# A helical minibinder against an Rrf2 family protein

The surface covered by the binder lay mostly along one helical stretch of the target, an Rrf2 family protein. Leucine, valine, isoleucine and methionine side chains formed a hydrophobic strip there, interspersed with polar groups and adjoined by the target's N-terminal helix. The binder was a 65-residue minibinder with three helices.

Target sequence: MGISSRFTVGVHMLTLLAIDRNSRCTSEWIAGSVNTNPVVIRRITGMLKRAGLVDVQAGKGGTTLARDLEEITLLDVYKAVEVVEEGHLFSFHENPNIECPVGANIQSVLEIVLIQSQEAMENVLANVTVQQLVTNLKSKIKE

Starting binder sequence: SVRSIAERLLRIAETLQQFYPGDEPFKRAIDALREALRQGASDDEIDRAAQIVLREIRRLAAASQ

Modelled complex:
């Protein structure tokens, strides 16, 4: 599962939990809303739980927010679901070619481009909270 | 590989694009990179498209200050 797929689903899940504050947010209900299967939802829920963003209540299958919406940034969601041990070659943040004197090879140049683009994206995500997304969604629903 | 790095850059740019939906230069940069990857363009063409995407990302990040 690629970065945008897990991130998008994770953000969608948190906004659903925020809008429906009842404990009826089961994996099956969420999967129907995001048009994906419950196995994917359960996997992403586990990632969010490990990051401290949600709590999972056994027995009823409910998921609830563990932190205030104003305290959860989109970067928190991204970091919670982006750690992929199977699908990625390496973490750019740990072993960048940034310190390589720029020979002329295109791959080395693009690795620098990727790192700078990643940092820019993370800065944007850090400044958007789940509360802001919920507020924007409610304003669009009002018309 | 050049292709795999550029594909990751495209994913980053598409994520960012959701926050700047009316920015036509950014959209054009993203579309050009996506098309270069779809066509199997040369590494040089992919690099040129990627550099333009980065330039637009930097412009948008600076404007958000």
């Amino acid at each position: 599962m690629g970065i945008s797929s897990r991130f998008t689903v994770g953000v969608h899940m948190l906004t659903l939990l925020a809008i429906d504050r009842n404990s009826r947010c089961t994996s099956e209900w969420i999967a129907g809303s995001v048009n994906t299967n419950p196995v994917v939802i359960r996997r992403i829920t586990g990632m969010l739980k490990r990051a401290g963003l949600v709590d999972v209540q056994a027995g009823k299958g409910g998921t609830t927010l563990a932190r205030d919406l104003e305290e959860i940034t989109l970067l928190d969601v991204y970091k919670a679901v982006e750690v992929v041990e199977e699908g990625h070659l390496f973490s750019f943040h740990e072993n960048p070619n940034i310190e390589c004197p720029v020979g002329a090879n295109i791959q080395s140049v693009l690795e620098i481009v990727l790192i700078q683009s990643q940092e820019a994206m993370e800065n944007v995500l850090a400044n958007v909270t789940v509360q802001q997304l919920v507020t924007n969604l409610k304003s669009k629903i009002k018309e | 590989s050049v292709r795999s790095i550029a594909e990751r850059l495209l994913r980053i740019a598409e994520t960012l694009q959701q926050f700047y939906p009316g920015d036509e230069p950014f959209k054009r940069a993203i579309d050009a990179l996506r098309e270069a990857l779809r066509q199997g363009a040369s590494d040089d063409e992919i690099d040129r498209a990627a550099q333009i995407v980065l330039r637009e990302i930097r412009r948008l990040a600076a404007a958000s200050q």

Binder helix 1 made most of the starting contacts, running from V2, beside target I106, to F19, beside target V128. Helix 3 added contacts through binder D47, L54, I57 and R58. Every complex was predicted, and every effect on binding was computed from those models rather than measured.

## The hydrophobic face of helix 1

The first design combined I12T and L16M in the middle of helix 1. Binder I12 had rested against target S117, Q118 and M121, and binder L16 against target M121 and V124. The pair scored far below the starting design, and the binder could not be placed reliably. Threonine puts a hydroxyl into a smaller side chain, while methionine is more flexible than leucine. Either could have loosened the packing around target M121.

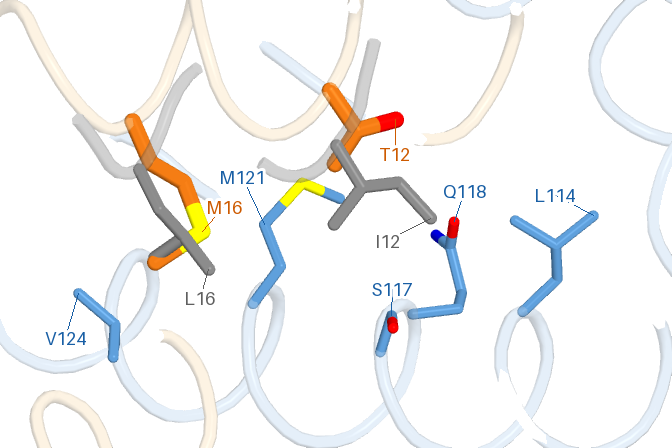
Binder mutations I12T and L16M, with old side chains in gray, new ones in orange, and target L114, S117, Q118, M121 and V124 in blue. Each close-up shows one of several predicted models, with close polar atoms joined by dashes; some don't hold up in repeat predictions, and the text doesn't count them.

The next design paired V2A with I12V. Binder V2 had touched target I106, Q107 and L110 at one end of the strip, while I12 lay over its center. This combination also scored far below the start, with no dependable model of the complex. Both mutations removed carbon without adding a polar group, so lost hydrophobic contact was a plausible cause, though their effects could not be separated.

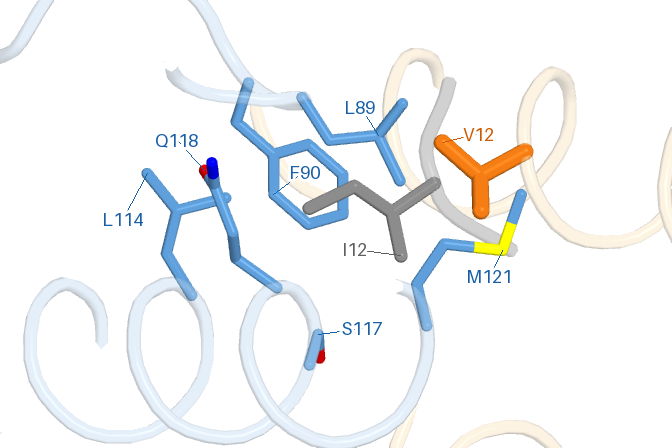
Binder I12V among target L89, F90, L114, S117, Q118 and M121.

F19V changed the far end of helix 1, where the binder's phenylalanine had met target L74, V124, L125 and V128. It scored above the starting design and was carried forward. The valine only grazed those residues, but binder T15 gained a contact with target Y78, and binder Q18 with target F7. Removing the bulky ring may have let this end of the helix settle better against the neighboring surface.

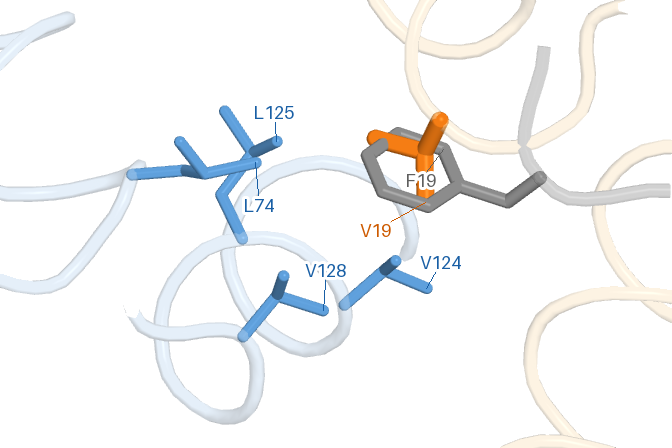
Binder F19V beside target L74, V124, L125 and V128.

## Helix 2, behind the contact face

K27R altered a lysine in binder helix 2 that had no consistent contact with the target. The design scored about level with the best design so far, and the mutation was not kept. Arginine found no lasting partner either, as might be expected when one positive side chain replaces another away from the interface.

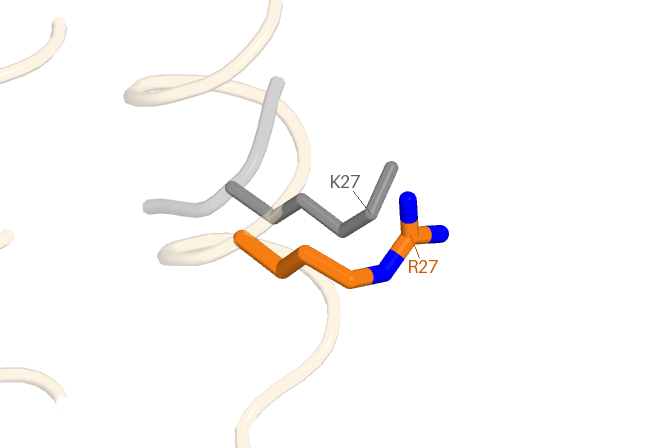
Binder K27R, with no target residue near enough to be drawn.

## Helix 1 around target L114 and M121

R8F and Q18N were introduced together in helix 1. In the best design so far, binder R8 formed a salt bridge with target E85 and leaned on target L114. Binder Q18 touched target F7 and T8 and was hydrogen-bonded to the latter. The double mutant scored far below that design and yielded no trustworthy placement. Phenylalanine removed a charge, and the shorter asparagine may have been unable to reach target T8, but neither could be singled out.

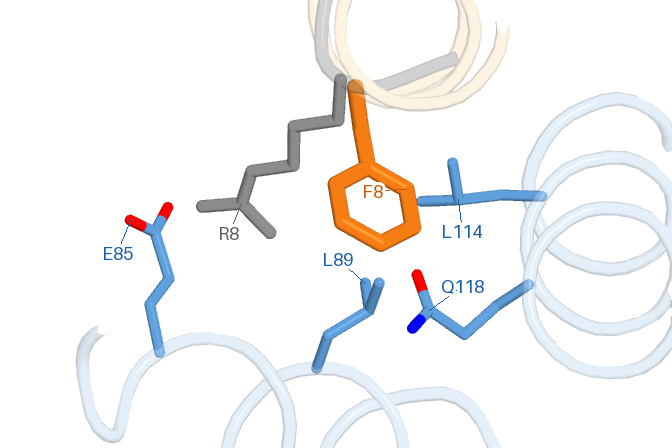
Binder R8F, overlaid on the earlier design's pose, with target E85, L89, L114 and Q118.

R8K put lysine in place of the binder arginine that spanned target E85 and L114. It scored roughly the same as the best design so far, which retained its arginine. Lysine still lay against target L114, although the salt bridge was absent. That particular ion pair therefore seemed dispensable, at least when the side chain remained long and positively charged.

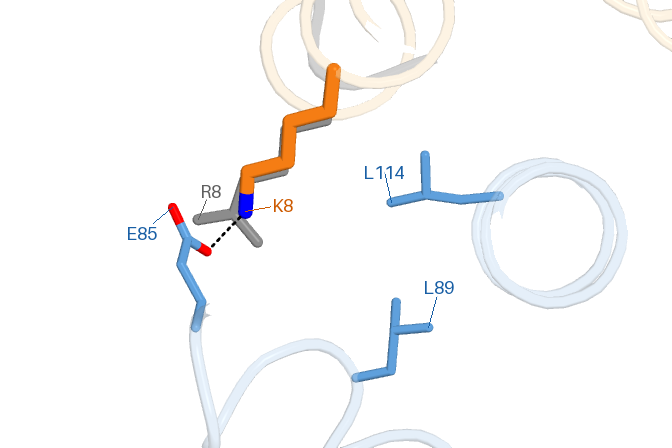
Binder R8K near target E85, L89 and L114.

R8E replaced the same arginine, the partner of target E85 and L114, with glutamate. This design scored far below the best design so far, and its position on the target was uncertain. A negative charge near target E85 would probably be repelled, although simply losing the positive charge might have been enough.

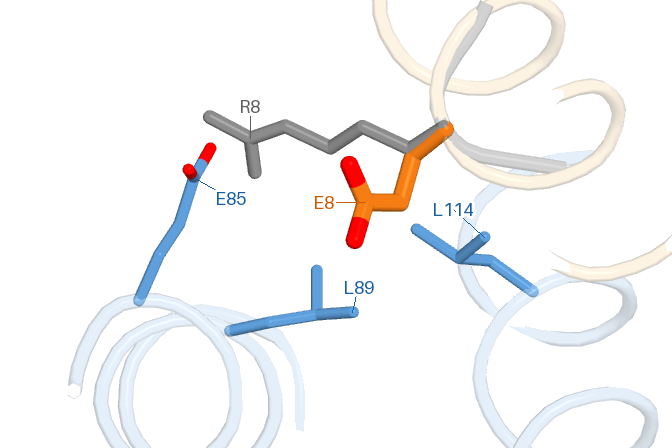
Binder R8E, superimposed on the earlier pose, with target E85, L89 and L114.

One turn toward the binder's N terminus, I5F changed an isoleucine nestled among target Q107, L110, E111 and L114. The result scored far below the best design so far. No convincing complex emerged, perhaps because a rigid aromatic ring could not fit the space that a compact, branched side chain had occupied between turns of the target helix.

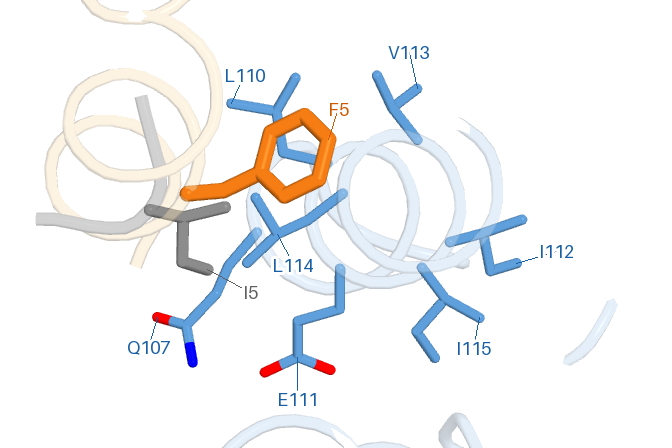
Binder I5F, overlaid on the earlier pose, with target residues including Q107, L110, E111 and L114.

L16E placed glutamate where a binder leucine had covered target M121 and V124. It scored far below the best design so far and left the binding geometry unresolved. Burying a carboxylate against methionine and valine would strip away its water without supplying an opposite charge, a likely reason for the drop.

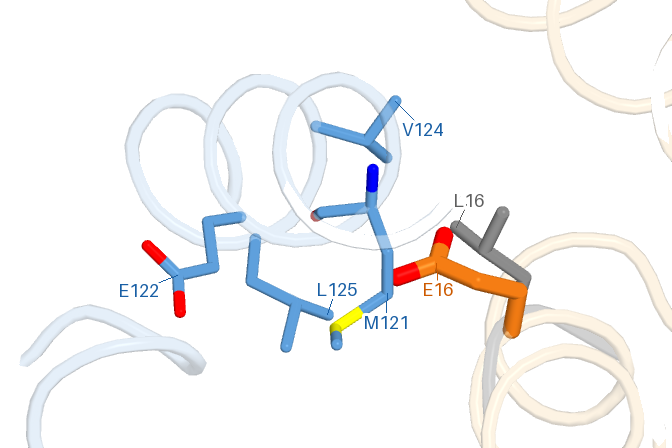
Binder L16E, set on the earlier pose, with target M121, E122, V124 and L125.

R8Q exchanged the binder arginine next to target E85 and L114 for a neutral amide. The design scored far below the best design so far, again without a reliable placement. Glutamine is fairly long and can donate hydrogen bonds, so its contrast with lysine suggested that this position needed positive charge as well as polarity.

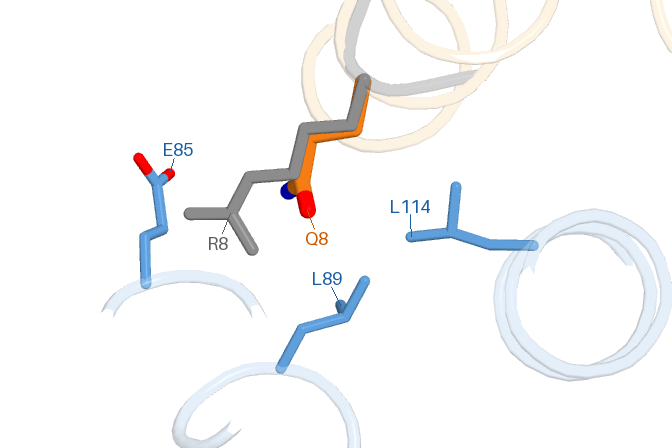
Binder R8Q, overlaid on the earlier pose, beside target E85, L89 and L114.

## Helices 3 and 1 along the central strip

I57S changed a residue in binder helix 3 that had touched target S117. It scored far below the best design so far. The binder shifted, bringing the serine against target M121. Binder V2 left target I106 and Q107 for L114, binder I5 lost target Q107 and gained I115, and binder R8 picked up target Q118. The isoleucine may have braced the helical bundle in its original position, and the new contacts evidently did not compensate.

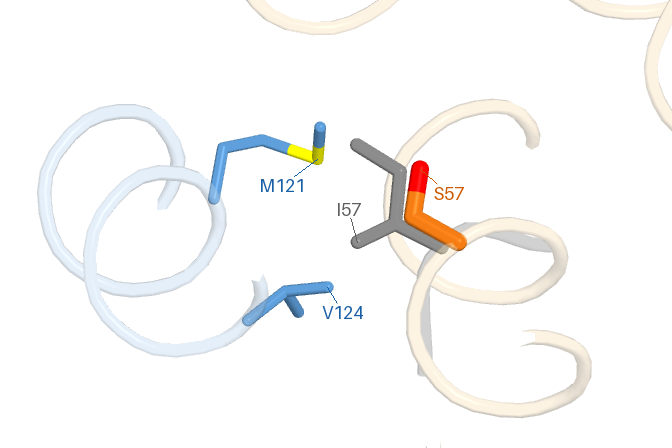
Binder I57S, with the earlier binder overlaid on the variant's pose, near target M121 and V124.

Back on helix 1, R8L substituted leucine for the arginine that had paired with target E85 and lain along target L114. This variant scored far below the best design so far, and no well-defined complex was predicted. Leucine could in principle have preserved the nonpolar contact, so hydrophobicity alone appeared insufficient here.

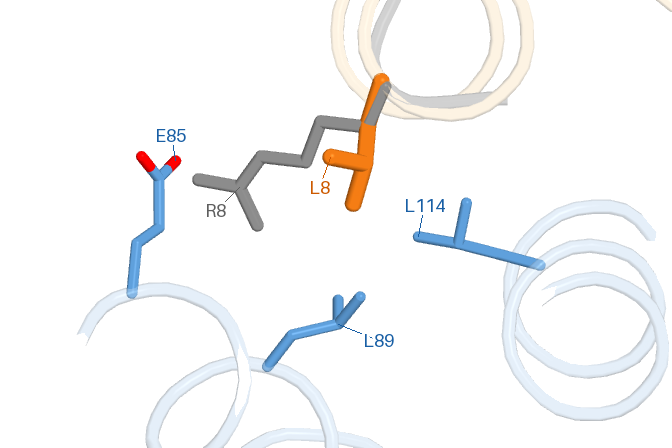
Binder R8L, superimposed on the earlier pose, with target E85, L89 and L114.

L9F and L16F converted two leucines of helix 1 to phenylalanine. Binder L9 had contacted target V113, and binder L16 had contacted target M121 and V124. Together they scored far below the best design so far, leaving the binder's location in doubt. One or both rings may have crowded the interface or the binder's own core.

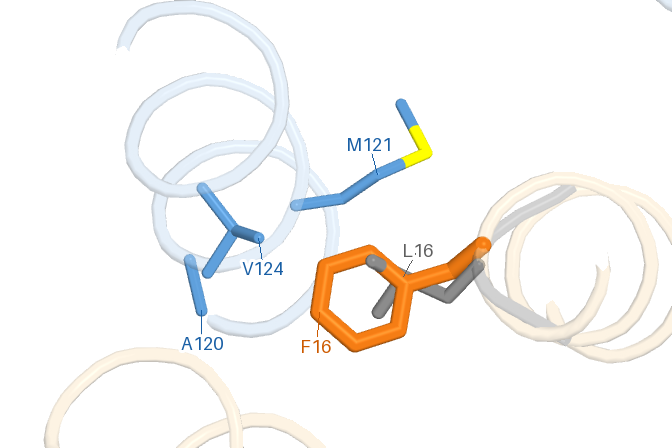
Binder L16F beside target A120, M121 and V124.

I12A changed only the central binder isoleucine, which in the best design so far touched target L114, S117, Q118 and M121. The mutant scored far below that design and could not be positioned with confidence. A lone methyl group probably left a gap in the middle of the interface. The earlier designs with threonine or valine were consistent with this need for bulk, though each had carried a second mutation.

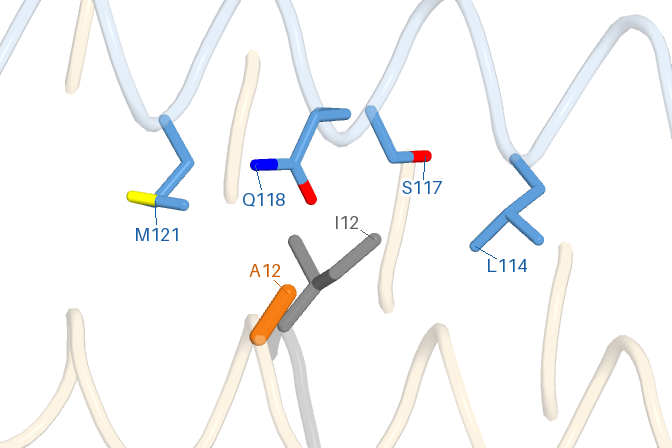
Binder I12A facing target L114, S117, Q118 and M121.

R8I put a β-branched side chain where the binder's arginine had reached target E85 and L114. It too scored far below the best design so far. The isoleucine merely brushed target I106, away from the arginine's partners, which suggested a displaced binder. As with the other uncharged replacements, loss of the positive charge was the simplest explanation.

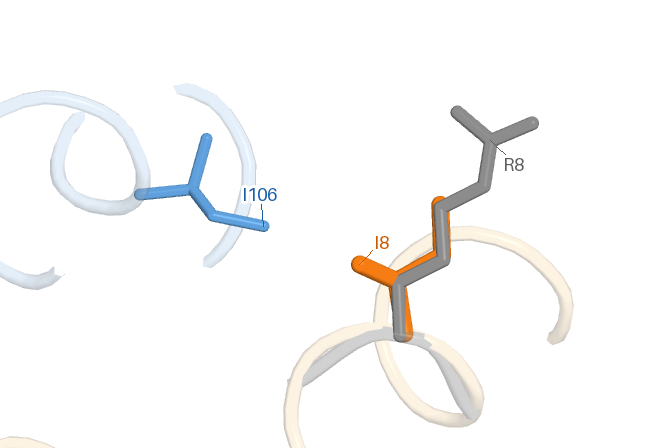
Binder R8I, with the earlier binder overlaid on the variant's pose, near target I106.

## The end of helix 1 and the adjoining loop

T15I was combined with G22D. Binder T15 had sat against target F7, Y78 and M121, while binder G22, in the loop after helix 1, had no persistent target contact. The design scored above the best design so far, and both mutations were kept. Isoleucine retained the threonine's partners and added target I3, S4 and L125. The aspartate formed a salt bridge with target K140, and binder E14 gained a hydrogen bond to target S4. Fuller packing in a largely nonpolar pocket and a new peripheral charge pair could both have helped, but neither mutation was tested alone.

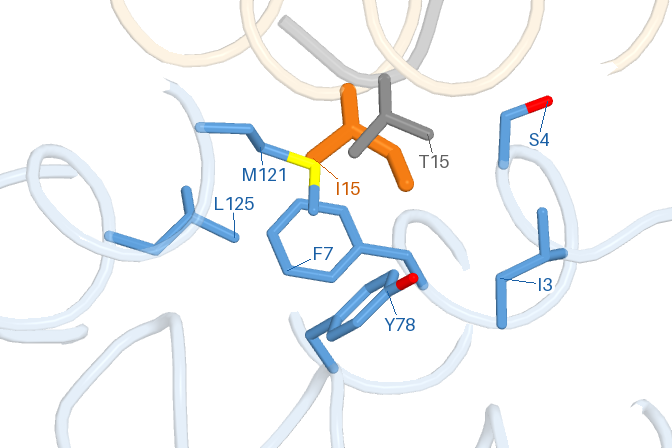
Binder T15I among target I3, S4, F7, Y78, M121 and L125.

## The interface as a whole

The best design overall carried T15I, F19V and G22D. It scored far above the start, and its interface was predicted with confidence.

Final binder sequence: SVRSIAERLLRIAEILQQVYPDDEPFKRAIDALREALRQGASDDEIDRAAQIVLREIRRLAAASQ

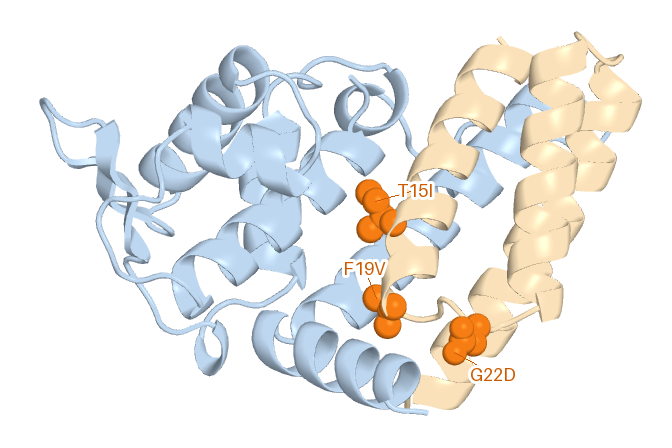
The final complex, with the target in pale blue, the binder in pale orange and side chains that differ from the start as orange spheres.

The predictions favored an aliphatic face on binder helix 1, with I5 beside target L110 and L114, and I12 and L16 around target M121. Binder V2 and L9 completed that face, although they were changed only alongside other residues. On helix 3, isoleucine was preferred to serine at position 57, while binder L54 met target V113 and binder R58 hydrogen-bonded to target Q116.

At binder position 8, the models favored a long, positive side chain, either arginine or lysine. Its exact polar partner seemed less important, since in the final complex it still touched target L114 but was hydrogen-bonded to target H88 instead of pairing with E85. Farther along the binder, the preferred arrangement was a modest valine at 19, with isoleucine at 15 reaching the target's N-terminal helix and aspartate at 22 facing target K140.

The changes predicted to weaken binding were a neutral or acidic residue at binder position 8, a very small side chain at 12, an acid at 16, serine at 57, and aromatic rings at 5 or at 9 and 16 together.